Mutating a minibinder against a Psychrobacter hydrolase

The target is a nitrilase-related carbon-nitrogen hydrolase from an unclassified Psychrobacter.

Target sequence, possibly one domain of the protein: MNDQANKPHLITAAIQMNSQQDIEKNLAAIKAAISDASHQGAHLVVLPENCCSMGEQFATAERFDALSATIANYASTYGVYVLAGSLPCPYRPDGVIVPDGRLRQVSQLFAPDGTRVHAMTKFTYSRRR

Starting binder sequence: MEEEHTMSLDAARQIKEYYGLDISDEEFGKEAGKAIFIFPDDRNLTVTVDEERREVTITLRPN

Computed backbone of the complex, before any changes:
């Protein structure tokens, strides 16, 4: 009869990483961090802003769909929620590509079934001339 | 140097339901969920609920 004495807790793993220019090295670090957090019993893994690249924002944005799908796949592989801190997104909130090369820094939440629960805009910026 | 991450209140409730956690919205943040830092990290993790905006914010602060 001790079950009521042990109140359940949400276990959140906050990841700190030195995101590099090499997107593939960053993805490998992200995967390892999610795996480790899952084995430690995390329910939710929080990735930092610009987790896939600190450098080439427009080149990273060209891969927005593929990078998002990869992180979603990690969430389903390890069975945890993943809050990806930010990725540069070339789409408006309604899904239409922004014609002026504007980007949004978008935070995304992925469920353990690999679906995206939501996306939230952190800020919007333009290509410099 | 703070780091903030926001999700909708509905998303926070989905997480609670998925794991079967019988905790209130305030308990999502109040009794401090266990934080696991993967790298050396001396930050504190707090969670706040904004009922008016229907948002939950995870904040990481230096000690």
């Amino acid at each position: 009869m001790n079950d009521q004495a042990n109140k359940p807790h949400l276990i959140t793993a906050a990841i700190q990483m030195n995101s590099q220019q090499d997107i593939e090295k960053n993805l490998a670090a992200i995967k390892a961090a999610i795996s480790d957090a899952s084995h430690q019993g995390a329910h939710l893994v929080v990735l930092p802003e610009n987790c896939c690249s600190m450098g080439e924002q427009f080149a990273t944005a060209e891969r927005f769909d593929a990078l998002s799908a990869t992180i979603a796949n990690y969430a389903s592989t390890y069975g945890v929620y993943v809050l990806a801190g930010s990725l540069p997104c070339p789409y408006r909130p309604d899904g239409v590509i922004v014609p002026d090369g504007r980007l949004r820094q978008v935070s995304q939440l992925f469920a353990p079934d690999g679906t995206r629960v939501h996306a939230m805009t952190k800020f919007t910026y333009s290509r410099r001339r | 140097m703070e780091e903030e991450h926001t999700m909708s209140l509905d998303a926070a409730r989905q997480i609670k339901e998925y794991y079967g956690l019988d905790i209130s919205d305030e308990e999502f943040g109040k009794e401090a969920g266990k934080a696991i830092f993967i790298f050396p990290d001396d930050r504190n993790l707090t969670v706040t609920v904004d009922e008016e905006r229907r948002e939950v914010t995870i904040t990481l602060r230096p000690n």

All structures here are computer models, and the effects on binding are predicted from them rather than measured.

1. What does Y19S+E27W+A35Y+D41T do to the starting binder, our first template? Binder Y19, in helix 1, lies against target H43 and Y81 and hydrogen-bonds to the H43 backbone. In helix 2, E27 has no steady partner and A35 grazes target T12, while loop residue D41 meets target Q16. Prediction: Affinity is far lower, and the binder cannot be placed reliably. Losing the tyrosine's contacts may contribute, as may crowding at position 35.

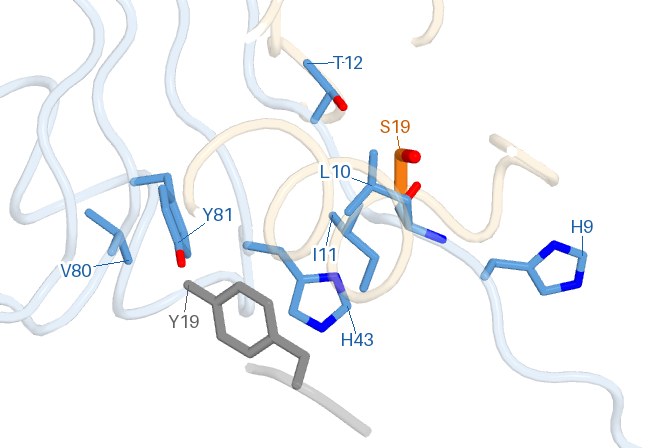
Y19S near target H43 and Y81, with the old side chain gray, the new one orange and target residues blue. The close-ups each come from a single predicted structure, whose polar contacts are dashed; the discussion ignores those that don't recur across predictions.

2. How does the template respond to T6V+Y18W+A32S+I58Y? Binder T6, in strand 1, touches target M120, and Y18, in helix 1, rests on target Y81 and P112. A32 has no stable contact, and I58, in strand 3, brushes target L44 and V46. Prediction: Computed affinity is much lower, with no dependable pose. The larger rings at 18 and 58 might not fit, but neither is tested alone.

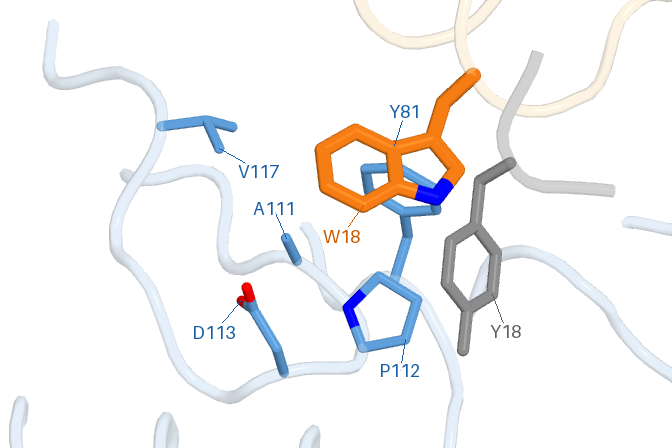
Y18W beside target Y81, P112 and V117.

3. What follows from H5L+Q14A+I36L+F39I? Binder H5 contacts target V46 and P48, while Q14 hydrogen-bonds to target Y81 and lies against it and V117. I36, in helix 2, touches target I11, A13 and Q40 and pairs its backbone with target T12 and A14. Loop residue F39 meets target Q16 and M17. Prediction: Affinity is lower. The binder shifts, putting L5 on target M120 and L36 on target L83, while its A14 only skims target Y81 and I39 disengages. The new nonpolar contacts apparently do not repay the lost packing and hydrogen bonds.

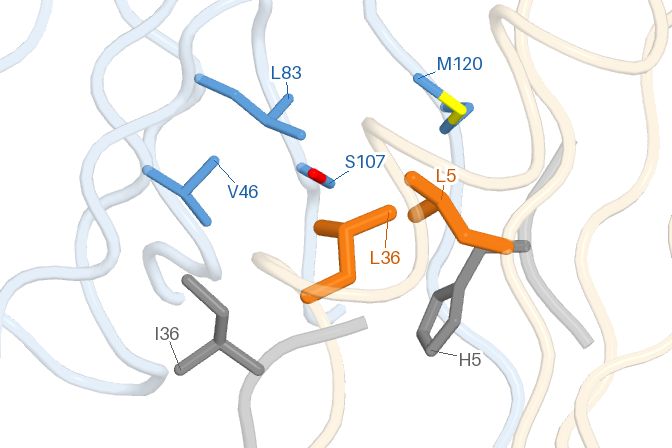
I36L and H5L in the mutant's pose, with target V46, L83, S107 and M120.

4. What does T6V do alone? Binder T6 sits against target M120, and valine replaces its hydroxyl with a methyl group. Prediction: Affinity is essentially unchanged, and the template stays. V6 keeps the M120 contact, although binder K34 stops touching target I11. The two side chains have similar branched shapes, which probably serve the methionine equally well.

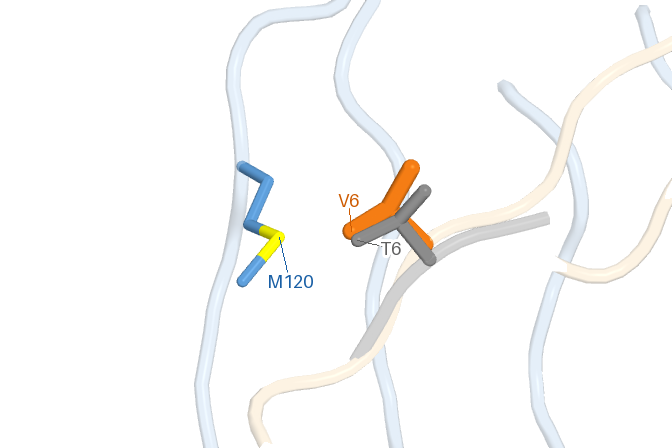
T6V next to target M120.

5. Where does M7F+Q14A+L60F lead? Binder M7, in strand 1, lightly touches target L44, L83, H118 and M120. Q14 engages target Y81 and V117, and L60, in strand 3, meets target A14. Prediction: The mutant has lower modelled affinity. F7 settles against target L83, L109 and H118, and F60 adds target V46. However, binder position 14 loses its hydrogen bond to target Y81, and binder K34 loses its backbone bond to target T12. These losses may outweigh the added packing.

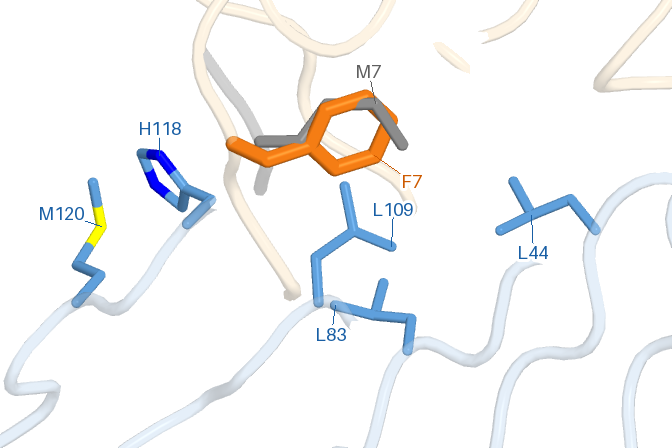
M7F among target L44, L83, L109, H118 and M120.

6. How does E3V+I15W+I36T fare? Binder E3 grazes target L47, P48 and E49, and I15, in helix 1, leans on target Y81. I36 runs along target residues I11 to A14 and touches Q40. Prediction: Expected affinity is far lower, and no convincing complex forms. Tryptophan may be too bulky beside target Y81, and threonine offers less nonpolar surface at 36, but the effects cannot be separated.

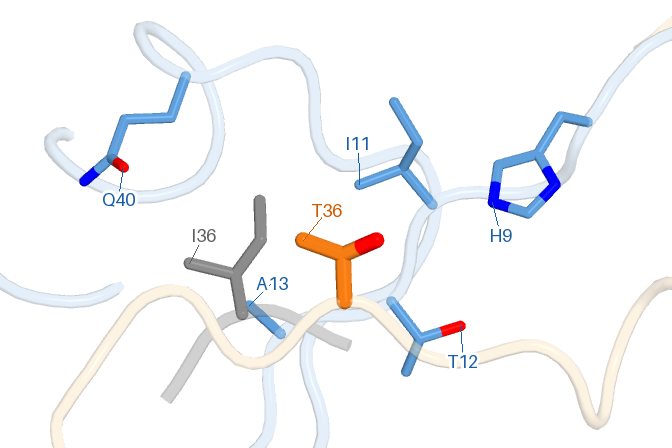
I36T with target I11, T12, A13 and Q40.

7. What happens with E4M+Y18P+F37L? Binder E4 makes a backbone hydrogen bond to target K122, Y18 contacts target Y81 and P112, and F37, in helix 2, covers target A14. Prediction: Affinity comes out much lower, with the binder's placement uncertain. Proline is a plausible cause, since it removes the aromatic ring and lacks the backbone hydrogen that helps hold a helix together.

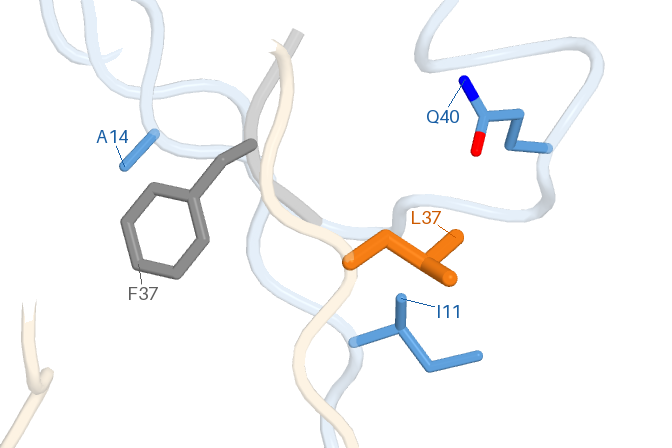
F37L overlaid on the template's pose, near target I11, A14 and Q40.

8. What is the effect of L60F by itself? Binder L60 rests against the small side chain of target A14. Prediction: This mutation lowers computed affinity. F60 touches both target A14 and V46, but binder F39 loses target M17. The ring may disturb the fit nearby, so an added contact need not improve the interface.

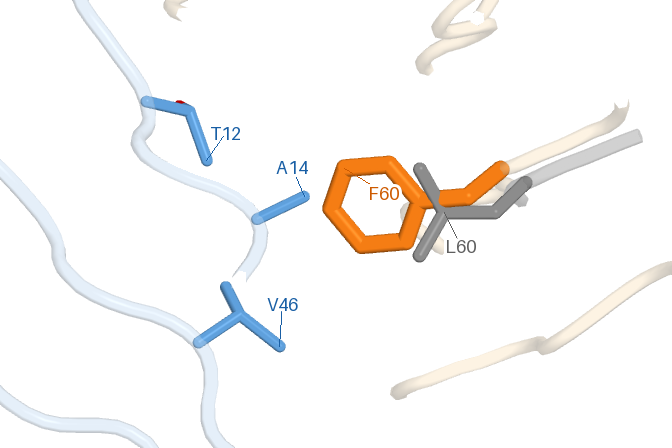
L60F beside target T12, A14 and V46.

9. How does T6V+M7F+Q14A+E17R compare with the template? Binder T6 touches target M120, and M7 skims the patch around target L44 and L83. In helix 1, Q14 hydrogen-bonds to target Y81 and E17 has no steady partner. Prediction: Affinity is higher, and this mutant becomes the template. F7 nestles against target L44, L83, L109 and H118, V6 keeps target M120, binder A14 makes a backbone hydrogen bond to target Y81, and R17 stays free. Binder H5 also gains a hydrogen bond to target K122. Filling a largely hydrophobic patch with phenylalanine is a reasonable explanation, though no mutant isolates it.

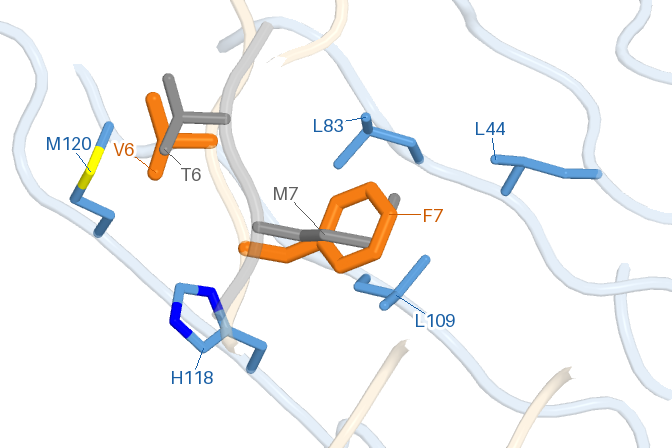
M7F and T6V against target L44, L83, L109, H118 and M120.

10. What does L60F do in this new template? Here binder L60 only just reaches target A14. Prediction: Modelled affinity is again lower. F60 contacts target A14 and V46, but binder H5 loses target V46 and binder F7 loses target L44, despite some gains elsewhere. The same result in two backgrounds suggests that the ring makes its contacts at the expense of other binder residues.

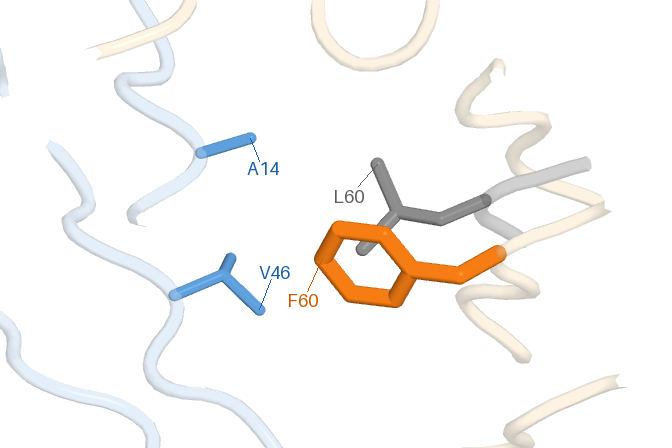
L60F with target A14 and V46.

11. What comes of I38N? Binder I38, in the loop after helix 2, lies against target I15 and A33 and shares backbone hydrogen bonds with target A14 and Q16. Prediction: The result is higher affinity, and N38 joins the template. It hydrogen-bonds to target Q16 in a shifted pose, where binder S8 gains packing with target H118, and A35 with target T12 and V46. Binder E3 leaves the like-charged target E49, while E4 loses its bond to target K122. An amide suits a glutamine partner, but the benefit may owe as much to the repositioning.

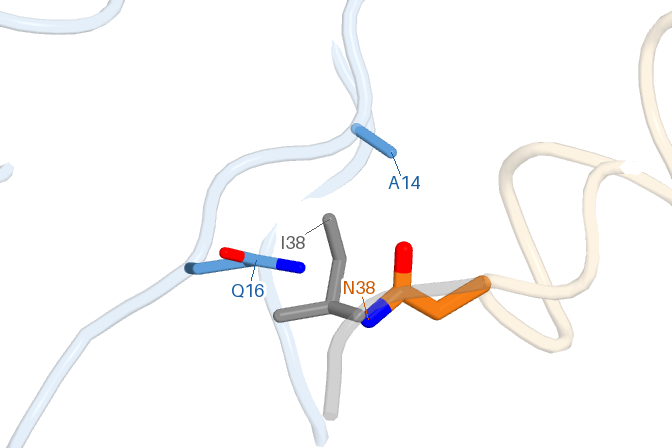
I38N in the mutant's pose, beside target A14 and Q16.

12. How does H5F+A11W+Y19Q+I36M turn out? Binder H5 now brushes target L83, S107, M120 and K122, and A11 grazes target L109. Y19 holds target H43 and Y81, while I36 sits on target L83. Prediction: Affinity is far lower, and the model finds no trustworthy pose. Glutamine cannot reproduce the tyrosine's flat ring, and tryptophan may overfill the space at 11. Either could contribute.

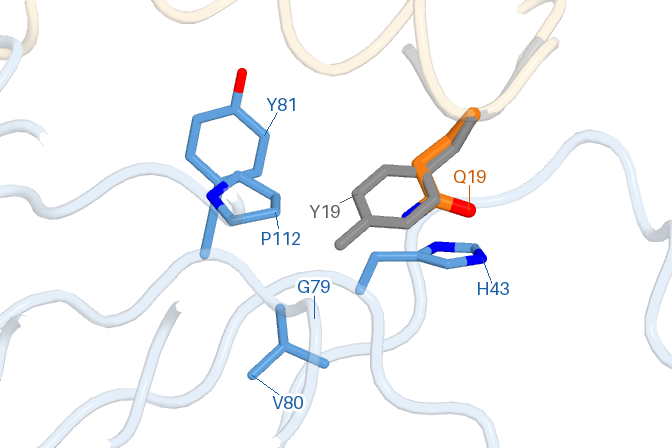
Y19Q overlaid on the template's pose, near target H43, Y81 and P112.

13. What about V6S+A11L+D22R+F28L? Binder V6 lightly touches target H118 and M120, A11 skims target L109, and loop residue D22 grazes target P8. F28, in helix 2, presses on target L10. Prediction: Much lower affinity is expected, with no reliable docking arrangement. Shrinking F28 may loosen helix 2, and position 11 is again enlarged, but the cause remains unresolved.

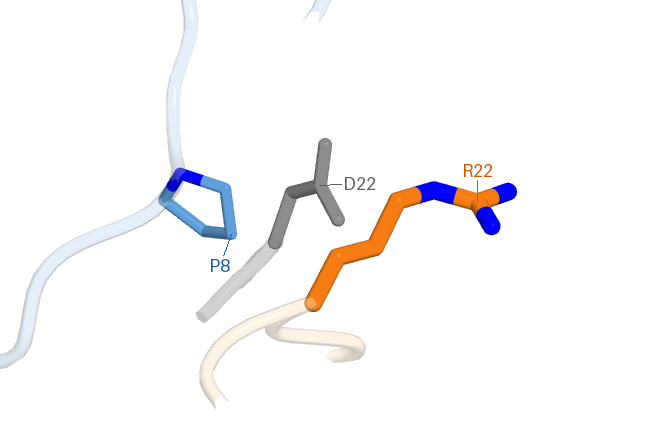
D22R next to target P8.

14. What results from Y18R+I36V+F39V? Binder Y18 lies on target Y81 and P112, I36 meets target L83, and F39 now has no lasting contact. Prediction: Computed affinity is higher, so all three mutations enter the template. R18 keeps target P112, V36 just brushes target V46 and L83, and V39 remains unengaged. Arginine's long carbon chain can plausibly stand in for a ring against proline, but the contacts do not explain the gain.

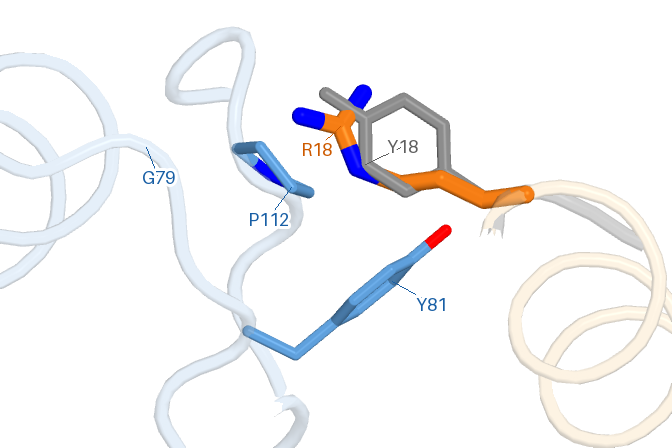
Y18R with target G79, Y81 and P112.

15. How does the template take V6I+R18G+Y19F+A35S? Binder V6 touches target M120 and makes a backbone hydrogen bond to target H118. R18 meets target P112, Y19 bonds to the target H43 backbone, and A35 fits against target T12 and V46. Prediction: Affinity is far lower, leaving no well-defined pose. Phenylalanine lacks the tyrosine's hydrogen-bonding hydroxyl, glycine tends to destabilize helices, and serine puts a polar group near valine, so several causes are possible.

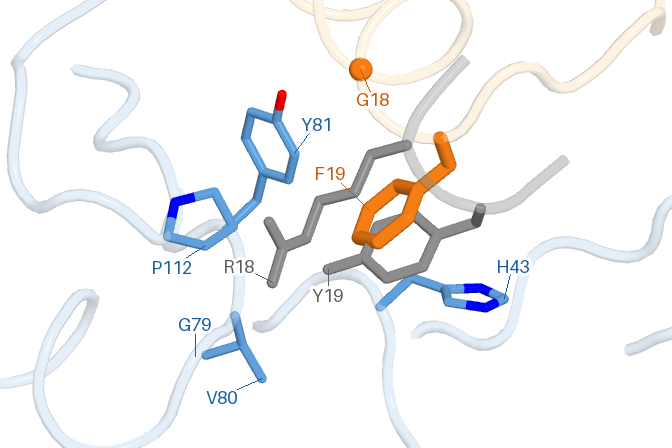
Y19F and R18G near target H43, Y81 and P112.

16. What does F7A+I15A+I23V change? Binder F7 contacts target L44 and L109, I15 rests on target Y81, and loop residue I23 touches target K7. Prediction: This mutant has much lower modelled affinity and cannot be positioned with confidence. All three mutations trim nonpolar side chains, which probably removes too much packing at once.

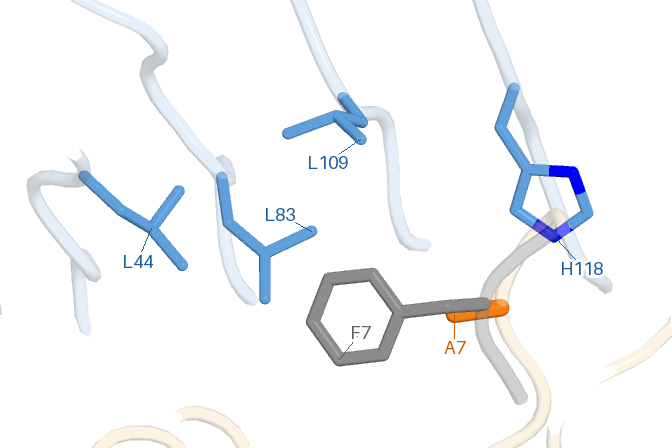
F7A overlaid on the template's pose, among target L44, L83, L109 and H118.

17. Where does I15F+I23D+N38T leave the design? Binder I15 touches target Y81, I23 lies along target K7, and N38 hydrogen-bonds to target Q16. Prediction: Affinity ends up far lower, without a credible pose. Phenylalanine may be the wrong shape at 15, aspartate gives up nonpolar surface at 23, and threonine may be too short to reach target Q16.

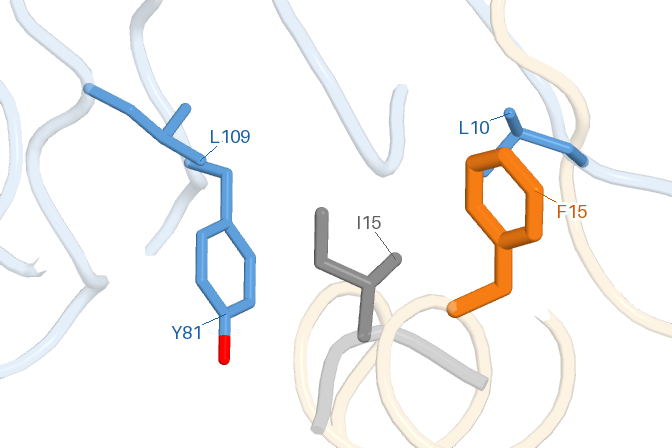
I15F overlaid on the template's pose, beside target L10, Y81 and L109.

18. What is the effect of E27S? In the current template, binder E27, in helix 2, forms a salt bridge with target K7. Prediction: The single mutation gives far lower expected affinity. S27 has no steady partner, and the pose shifts. Binder H5 trades target M120 for V46 and F7 gains target H118, while S8 loses that histidine and L21 loses target H9. Serine has neither glutamate's charge nor its reach, so the salt bridge probably helps hold the binder in place.

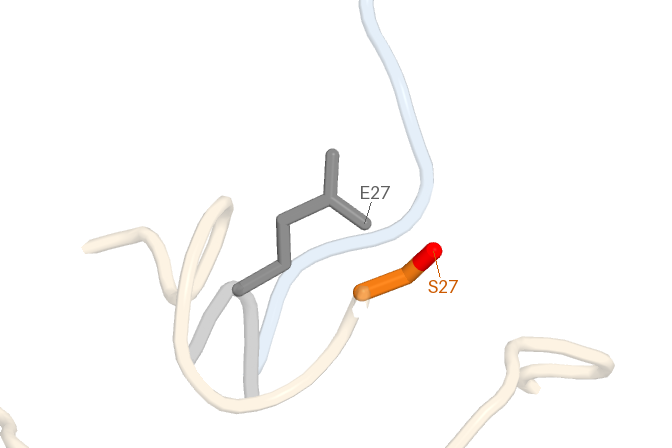
E27S in the mutant's pose, with no target residue near enough to be drawn.

19. How does E4D+I15A+R18K+A32V perform? Binder E4 grazes target M120, I15 meets target Y81, R18 touches target P112, and A32 skims target L10 and L44. Prediction: Affinity is much lower, although the contacts change little. Binder A15, K18 and V32 keep their partners, D4 has none, and A35 loses target T12. Alanine may cover target Y81 less fully, but these small differences do not account for so large a drop.

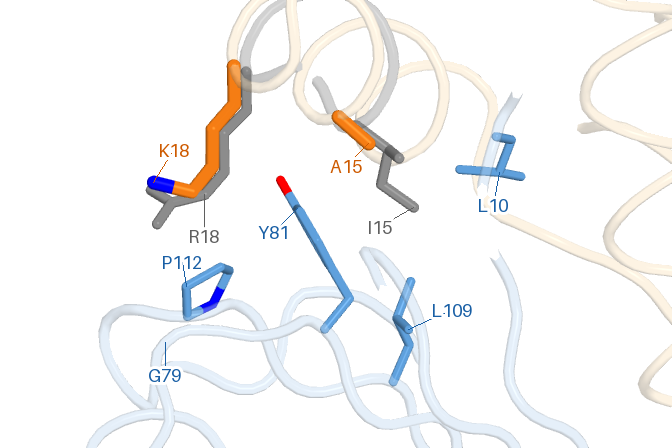
R18K and I15A with target L10, Y81, L109 and P112.

The best design is mutant 14, which carries T6V+M7F+Q14A+E17R+Y18R+I36V+I38N+F39V. Its predicted affinity is far higher than the starting binder's, and its interface is modelled with confidence.

Final binder sequence: MEEEHVFSLDAARAIKRRYGLDISDEEFGKEAGKAVFNVPDDRNLTVTVDEERREVTITLRPN

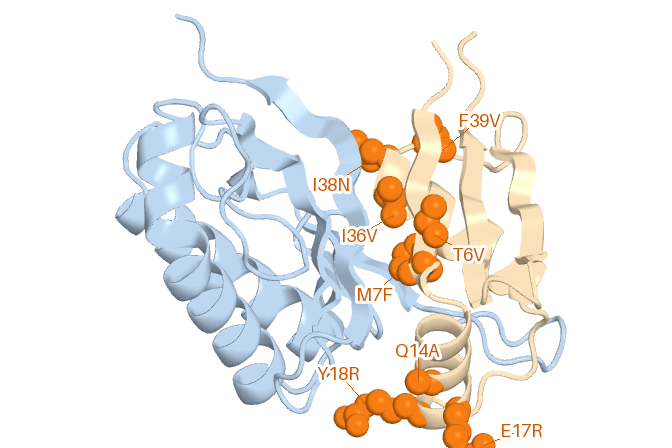
The final complex, with the target pale blue, the binder pale orange and side chains that differ from the start as orange spheres.

The predictions favor a binder that covers the target's nonpolar strand residues and adds well-placed polar contacts. In binder strand 1, that means a large hydrophobic F7 against target L44 and L109, flanked by H5, V6 and S8 across target L83, M120 and H118. In helix 1, they favor a branched I15 on target Y81, a long R18 on target P112, and Y19, which offers both a ring and a hydrogen bond to target H43. Every mutant altering position 15 or 19 has far lower predicted affinity, though always with other mutations present.

Further along the binder, L21, F28 and E31 surround target L10, nonpolar I23 lies along target K7, and a small A35 fits against target T12 and V46. Single mutations give the clearest support to two polar residues: acidic E27 facing target K7, and the amide of N38 facing target Q16. The predictions argue directly against phenylalanine at 60 and serine at 27. Less certainly, they disfavor bulky residues at 11, proline or glycine at 18, and alanine at 7 or 15.